# Shaping an antibody Fv against a Nitrospira dehydratase

An aspartate in a loop of beta-hydroxyacyl-ACP dehydratase from Nitrospira sits cradled by the backbone of an antibody Fv. The structures and binding effects here are model predictions, not experimental findings.

Target: MVHERVLSISHDHPSLAGHFPGYPVVPGVVLLNEVLDTLRRGSAVSPVVQGLPTVKFSSPLRPGEVVTIRVEEEGAGQATFSCRVDARLVASGTIEFMPGAMAHMERT

Starting Fv: VH: EVKLVESGEGLVKPGGSLKLSCAASGFTFSSYVMSWVRQTPEKRLDWVAYIMPGGGAAYYADTVKGRFTISRDNARNTLYLQMSSLKSEDTAMYYCTRLYVGLNTVYFDVWGTGTTVTVSS VL: DIVMTQSQKFMSTSVGDRVSVTCKASQNVYTNLAWYQQKSGQSPKVVIYSASTRFSGVPDRFTGSGSGTDFTLTISNVQSEDLAEYFCHQGDFRPFTFGGGTKLEIK

The two are predicted to dock like this:
């Protein structure tokens, strides 16, 4: 299953305060939160993220740039993601998660 | 002052081809995601395709993938839609649109006047 | 695909009345919901975005409400120029999808 969203982070975003005056860059964690939200929004029952085994930032994301976030579920609680501005890769990696049905099961 | 004007209307037989153009003015064209949206005779609105500001990536509705190509010429402020293998269900008014992209909101904030494509035997 | 449903195809009202157009999404689209107005012979125009924010130049008698899956466009003090078809639209996931439309008739 593939989840694709397009979004832009404005120059007014609270996370940009103090982040490189004159060279505004969206913090990597802000972009990764949007990646995780794309997985959560695409799921009928909210998954529990267990980790990001691989994350690579290939170029900076600047405020106002339109980014395409693609999250592809591979099965067995694994997903891959990519973030692109036009043809330029910004970030990529993998997500480990507990699917929503399993995440809310009672533990023994 | 922001304007989008489509051209290239036509009556085409099934299997035929047609190219639509959209002239943009009143804004920095190269800074925006541009899109085509169509309205069927039954008044249903269908998103067709959009293209990123630099023209380096384009995305399509499944119903047109492989048959339609969206492109842009940023030097001429022009958006294009090349249509091939046309079917009767492609009959619609085709709108050139500008896409607003925010953090939690995506919508078509500017619409052209529309151009008619009719696919009929 | 996210299905956007407008259960009322046609609605009749009178000048001065209040009318509400509803839209339901097949999954949570949060507030990523827009409303478009299309008058006869014209292109659609956005009137509400982010579920409840009026687009520039839209009269304050137009209000949008809702979040998640259930959304409403309310027109207070309806005027004759509000005769139009109204469409909802979600921008949360590709493909972007529209409701089937609700045609508002003024008596």
């Amino acid at each position: 299953m593939v989840h694709e969203r397009v979004l832009s982070i404005s120059h007014d975003h609270p996370s940009l305060a103090g982040h490189f005056p004159g060279y505004p860059v969206v913090p990597g964690v802000v972009l990764l939160n949007e990646v995780l939200d794309t997985l959560r929004r695409g799921s009928a029952v909210s998954p529990v993220v267990q980790g990001l085994p691989t994350v690579k930032f290939s170029s900076p994301l600047r405020p106002g740039e339109v980014v395409t976030i693609r999250v592809e579920e591979e099965g067995a609680g694994q997903a891959t993601f990519s973030c692109r501005v036009d043809a330029r890769l910004v970030a990529s990696g993998t997500i480990e998660f507990m699917p929503g049905a399993m995440a809310h099961m009672e533990r023994t | 002052e922001v304007k989008l004007v489509e051209s290239g209307e036509g009556l085409v037989k099934p299997g035929g081809s047609l190219k639509l153009s959209c002239a943009a003015s009143g804004f920095t064209f190269s800074s925006y995601v541009m899109s085509w949206v169509r309205q069927t005779p039954e008044k249903r609105l269908d998103w067709v395709a959009y293209i990123m500001p630099g023209g380096g990536a384009a995305y399509y509705a499944d119903t047109v993938k492989g048959r339609f190509t969206i492109s842009r010429d940023n030097a001429r402020n022009t958006l294009y839609l090349q249509m091939s293998s046309l079917k009767s269900e492609d009959t619609a008014m085709y709108y050139c649109t500008r896409l607003y992209v925010g953090l939690n909101t995506v919508y078509f904030d500017v619409w052209g006047t529309g151009t008619t494509v009719t696919v009929s035997s | 695909d996210i299905v956007m449903t407008q259960s009322q195809k046609f609605m009749s009202t009178s000048v001065g009345d209040r009318v509400s157009v509803t839209c339901k999404a097949s999954q949570n689209v949060y507030t990523n919901l827009a409303w478009y107005q299309q008058k006869s012979g014209q292109s659609p125009k956005v009137v509400i975005y982010s579920a409840s924010t009026r687009f520039s130049g839209v009269p304050d008698r137009f209000t949008g409400s809702g979040s998640g899956t259930d959304f409403t466009l309310t027109i207070s003090n309806v005027q004759s120029e509000d005769l139009a078809e109204y469409f909802c639209h979600q921008g949360d996931f590709r493909p972007f999808t529209f409701g089937g439309g609700t045609k508002l008739e003024i008596k």

Numbering runs sequentially along each chain. Binder residues carry VH or VL, and unprefixed residues belong to the target.

That aspartate, D86, hydrogen-bonds to CDR-H2. CDR-H3 covers strand residues V6 and L7 and loop residue V66, while VL meets the H3–R5 strand and helical R41. Each trial modifies the baseline, the best design so far.

## Trial 1

Problem: How would VL Q27R/Y30F/R94K change engagement with the target?

Solution: Predicted engagement stays about level, and the baseline stands. In CDR-L1, VL R27 gains a hydrogen bond to the G42 backbone, and VL F30 lies against R41 as tyrosine did. VL K94 preserves arginine's salt bridge to E4, so the chemistry changes little.

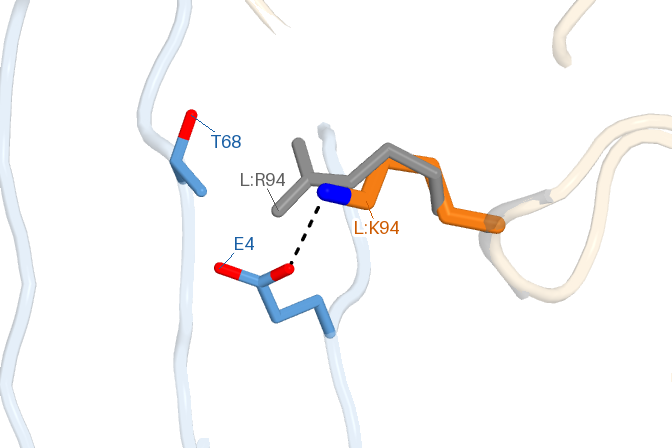
VL R94K near E4 and T68, with the old side chain gray, the new one orange and target residues blue. Dashes in these pictures mark polar contacts in a single prediction; the text follows the consensus of the predictions, so the two can differ.

## Trial 2

Problem: Could VH A57S/V101I/L103E boost binding?

Solution: Yes, predicted binding improves, and this becomes the baseline. VH S57 adds hydrogen bonds to D86, and the larger VH I101 plausibly fits V6, L7 and V66 more snugly. VH E103 trades leucine's contact with E34 for I9, keeping its backbone bond to S8. No replacement can take sole credit.

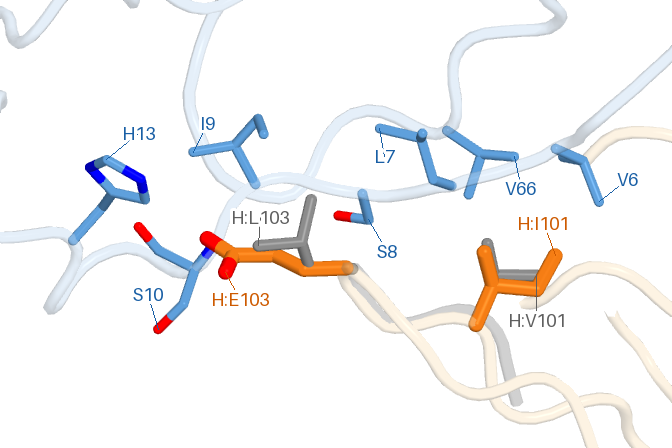
VH L103E/V101I beside V6, L7, S8, I9 and V66.

## Trial 3

Problem: Does VH I101Q/G102I with VL Y30E make a weaker binder?

Solution: Yes, far weaker by prediction, with no reliable placement on the target. Glutamine brings polarity to a hydrophobic patch, isoleucine may strain the glycine backbone bonded to S8, and glutamate removes the ring against R41. Any could be responsible, and the baseline stays.

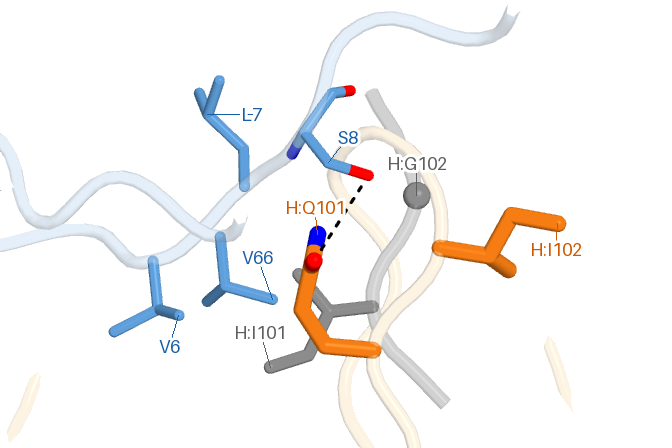
VH I101Q/G102I near V6, L7, S8 and V66.

## Trial 4

Problem: Would VH Y50F/P53R compromise the hold?

Solution: No, the modelled hold tightens, giving a new baseline. In CDR-H2, VH F50 settles against V6, which tyrosine only grazed. VH R53 hydrogen-bonds to the G64 backbone, where proline made no lasting contact. VH M52 and Y59 also gain contacts with T68, so the benefit may be shared.

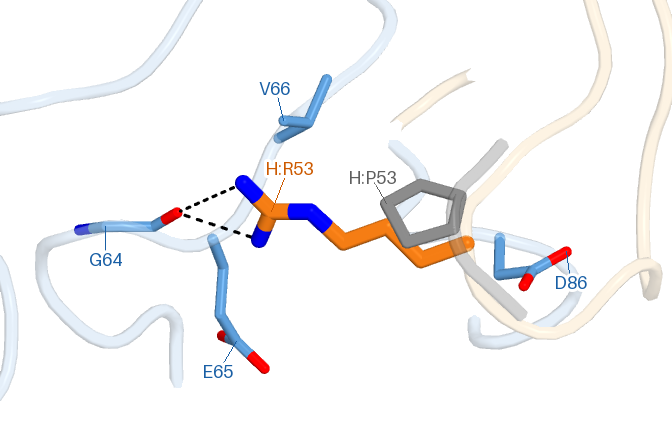
VH P53R beside G64, E65, V66 and D86.

## Trial 5

Problem: How would VH G55D/I101L change engagement?

Solution: Predicted engagement falls sharply, and the pose becomes uncertain. VH G55 offered its backbone to D86, which an aspartate could repel. Leucine remains hydrophobic but branches differently, perhaps fitting V6, L7 and V66 poorly. The baseline stays.

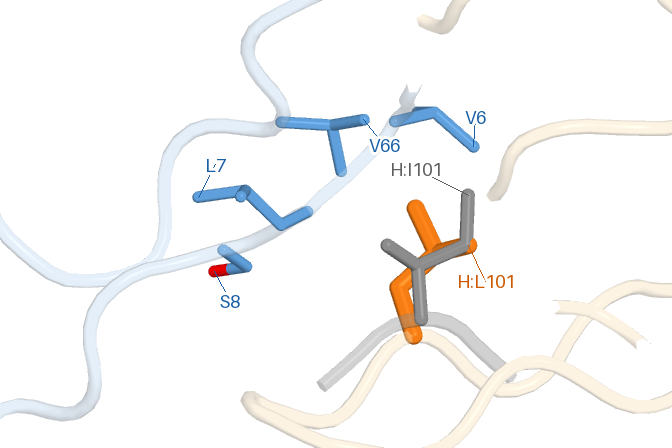
VH I101L, laid onto the earlier pose, near V6, L7, S8 and V66.

## Trial 6

Problem: Could VH V33F/S57F with VL Y30W boost binding?

Solution: No, computed binding drops steeply, without a trustworthy pose. Larger aromatics replace the residues touching V66, D86 and R41, respectively. Crowding is plausible, though its location is unresolved. We keep the baseline.

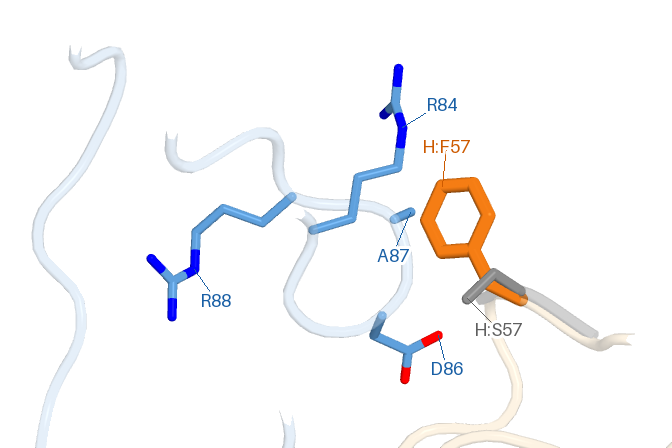
VH S57F, laid onto the earlier pose, near R84, D86, A87 and R88.

## Trial 7

Problem: Does VH S57R with VL F93E make a weaker binder?

Solution: Yes, the prediction is weaker, so the baseline holds. VH R57 loses serine's extra bonds to D86 and brings positive charge near R84. In CDR-L3, phenylalanine spanned H3, E4, R5, T38, R41 and G42, whereas VL E93 reaches only H3. Its hydrogen bond there probably cannot repay that lost surface.

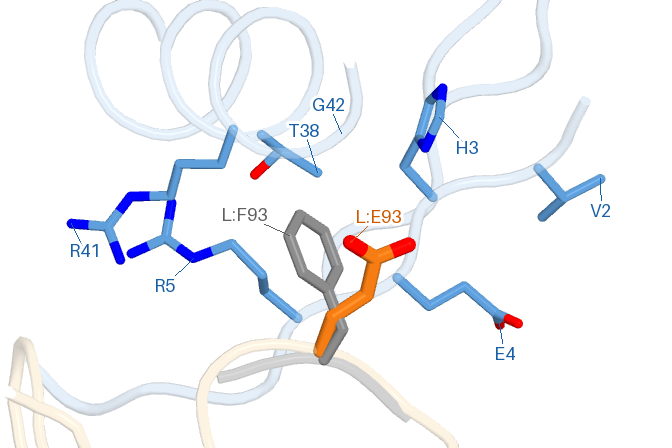
VL F93E among H3, E4, R5, T38, R41 and G42.

## Trial 8

Problem: Would VH M52S/N104T compromise the hold?

Solution: Yes, the modelled hold loosens, and neither replacement is kept. VH S52 hydrogen-bonds to D86 but gives up methionine's reach to V66 and T68, the likelier cost. VH T104 loses only a glancing contact with R41.

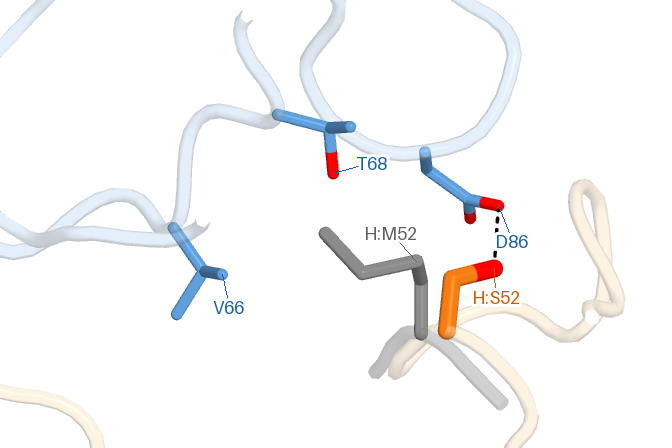
VH M52S near V66, T68 and D86.

## Trial 9

Problem: How would VH G56L/I101H change engagement?

Solution: Predicted engagement weakens greatly, leaving no dependable pose. Leucine may distort the glycine-rich turn around D86, while histidine puts a polar ring against V6, L7 and V66. The baseline stays.

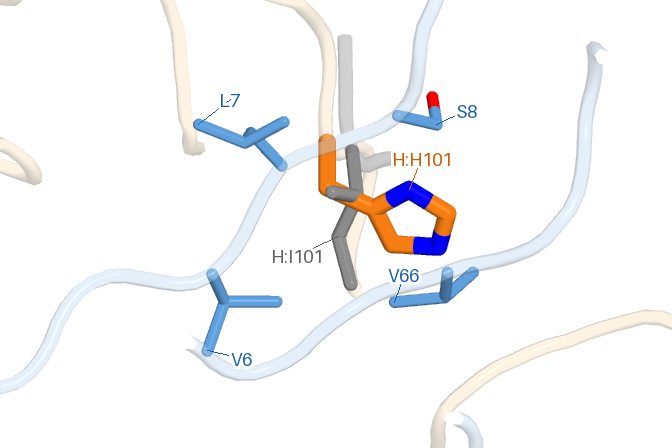
VH I101H near V6, L7, S8 and V66.

## Trial 10

Problem: Could VH S57A with VL R94I boost binding?

Solution: Yes, computed binding improves, and both enter the baseline. VH A57 gives up serine's extra hydrogen bonds, and VL I94 gives up the E4 salt bridge. Each retains its backbone bond and close contact, with D86 and E4 respectively. These contacts do not explain the gain, but suggest the lost polar interactions are dispensable.

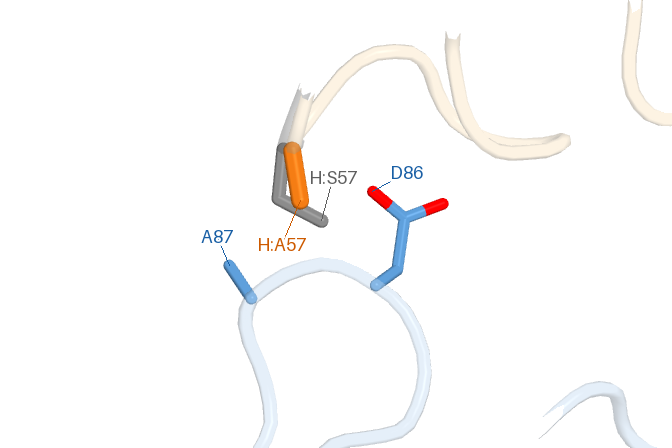
VH S57A beside D86 and A87.

## Trial 11

Problem: Does VH M52A/E103I make a weaker binder?

Solution: Yes, much weaker in the model, and the Fv sits differently. VH A52 loses V66 and D86, while VH I103 leaves S8 and I9 for a surface including L39, E73 and F97. Those contacts belong to another pose and say little about the original site. The baseline stands.

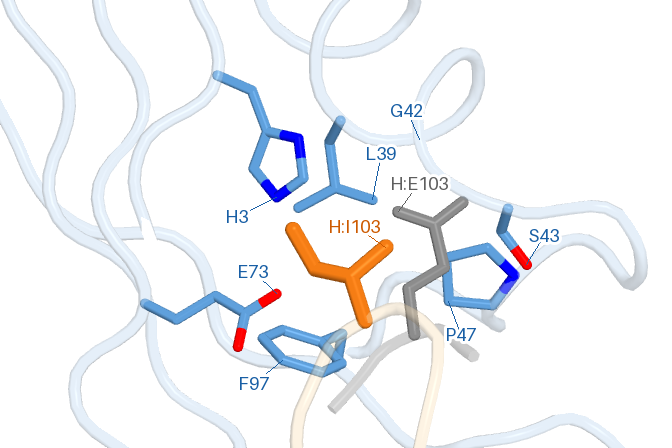
VH E103I near H3, L39, S43, E73 and F97, with the old binder laid onto the new pose.

## Trial 12

Problem: Would VH V33L with VL I94K compromise the hold?

Solution: Yes, the predicted hold weakens, so we keep the baseline. In CDR-H1, VH L33 still touches V66 but may fit less comfortably than valine. VL K94 restores the E4 salt bridge, again suggesting that this charge pair is no guarantee of improvement.

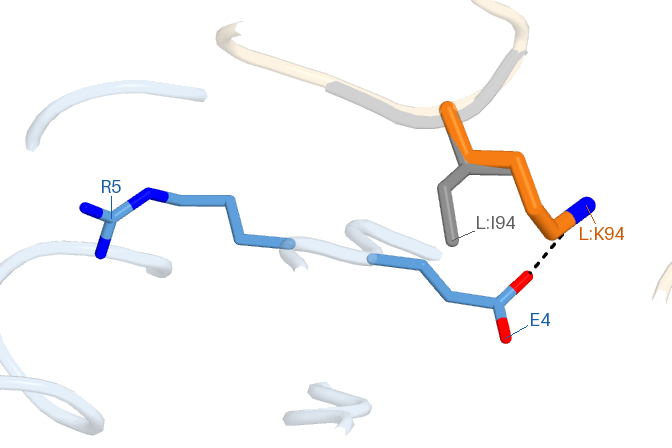
VL I94K beside E4 and R5.

## Trial 13

Problem: How would VH V33F/G54R change engagement?

Solution: Modelled engagement declines, and the baseline stays. VH F33 still meets V66, and VH R54 keeps its backbone bond to D86 without adding a salt bridge. However, VH M52 loses V66, VH R53 loses G64, and VH E103 loses its backbone bond to S8. The added bulk may displace these neighbors.

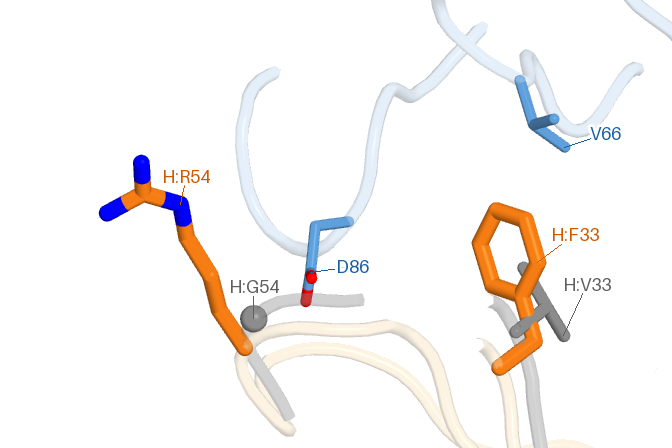
VH G54R/V33F near V66 and D86.

## Trial 14

Problem: Could VH M52W/G56I boost binding?

Solution: No, predicted binding is far poorer, and both are discarded. VH W52 extends methionine's contacts to V67, T68 and V85, while VH I56 keeps its backbone bond to D86 and adds contact with A87. The broader contact does not explain the loss, though strain in CDR-H2 might.

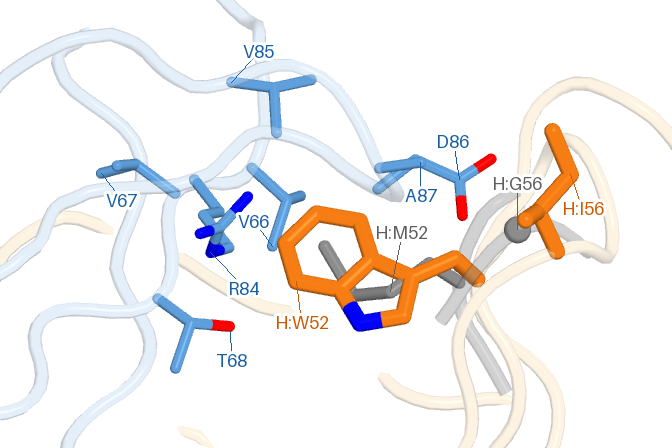
VH M52W/G56I among V66, T68, V85, D86 and A87.

## Trial 15

Problem: Does VH V106P with VL D92H make a weaker binder?

Solution: Yes, markedly weaker by prediction, with no settled pose. Histidine removes the negative charge that paired VL D92 with R5 and R41. VH V106 only brushed V6, but proline could reshape CDR-H3. The baseline remains.

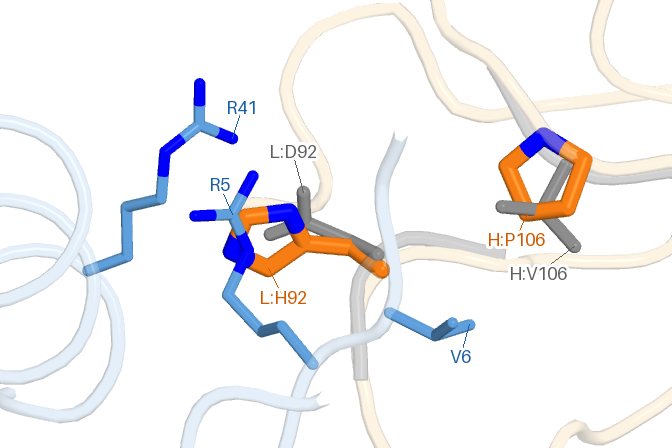
VL D92H and VH V106P, laid onto the earlier pose, near R5, V6 and R41.

## Trial 16

Problem: Would VH A57Q/G102L compromise the hold?

Solution: Probably not, as the computed hold is about the same, leaving the baseline in place. VH Q57 keeps alanine's contacts with D86. VH L102 trades glycine's S8 backbone bond for contact with S10, while VH E103 gains bonds to S8 and S10, perhaps compensating.

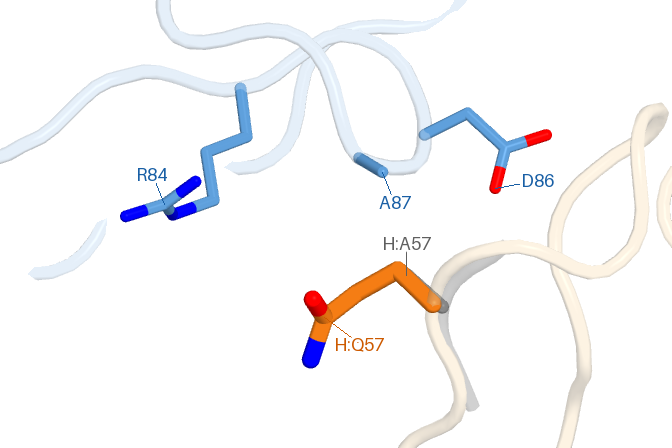
VH A57Q near R84, D86 and A87.

## What the target wants

The best design comes from trial 10 and carries VH Y50F/P53R/V101I/L103E with VL R94I. Its interface is confidently modelled, and its predicted binding is far better than the start's.

Final Fv: VH: EVKLVESGEGLVKPGGSLKLSCAASGFTFSSYVMSWVRQTPEKRLDWVAFIMRGGGAAYYADTVKGRFTISRDNARNTLYLQMSSLKSEDTAMYYCTRLYIGENTVYFDVWGTGTTVTVSS VL: DIVMTQSQKFMSTSVGDRVSVTCKASQNVYTNLAWYQQKSGQSPKVVIYSASTRFSGVPDRFTGSGSGTDFTLTISNVQSEDLAEYFCHQGDFIPFTFGGGTKLEIK

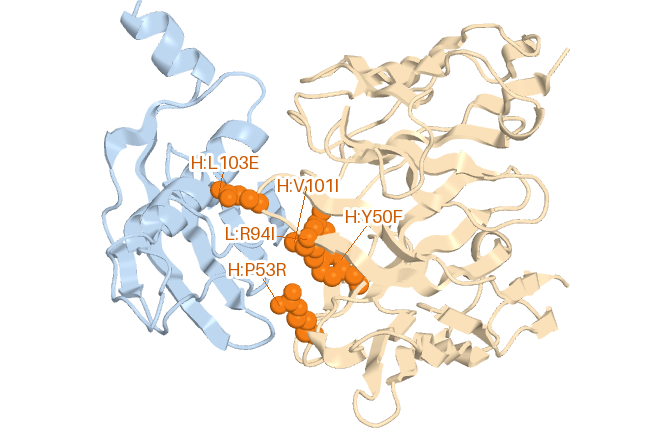
The final complex, with the target pale blue, the binder pale orange and side chains differing from the start as orange spheres.

Because replacements come in groups, individual preferences remain inferences. Around D86, the predictions favor glycines at VH 54–56, with alanine, serine or glutamine acceptable at VH 57. For V6, L7 and V66, they favor well-fitted hydrophobic residues: VH V33, F50, M52 and the beta-branched I101. VH R53 reaches the G64 backbone, and VH E103 holds S8 through its own backbone despite lying near the like-charged E34.

On VL, the predictions favor an aromatic ring at 30 against R41, aspartate at 92 for R5 and R41, and phenylalanine at 93 between strand and helix. VL 94 keeps its backbone bond to E4 and appears to need no charge.

The models argue against bulk at VH 33 or 54–56, shrinking or enlarging VH M52, positive charge near R84, and giving up VL D92 or F93.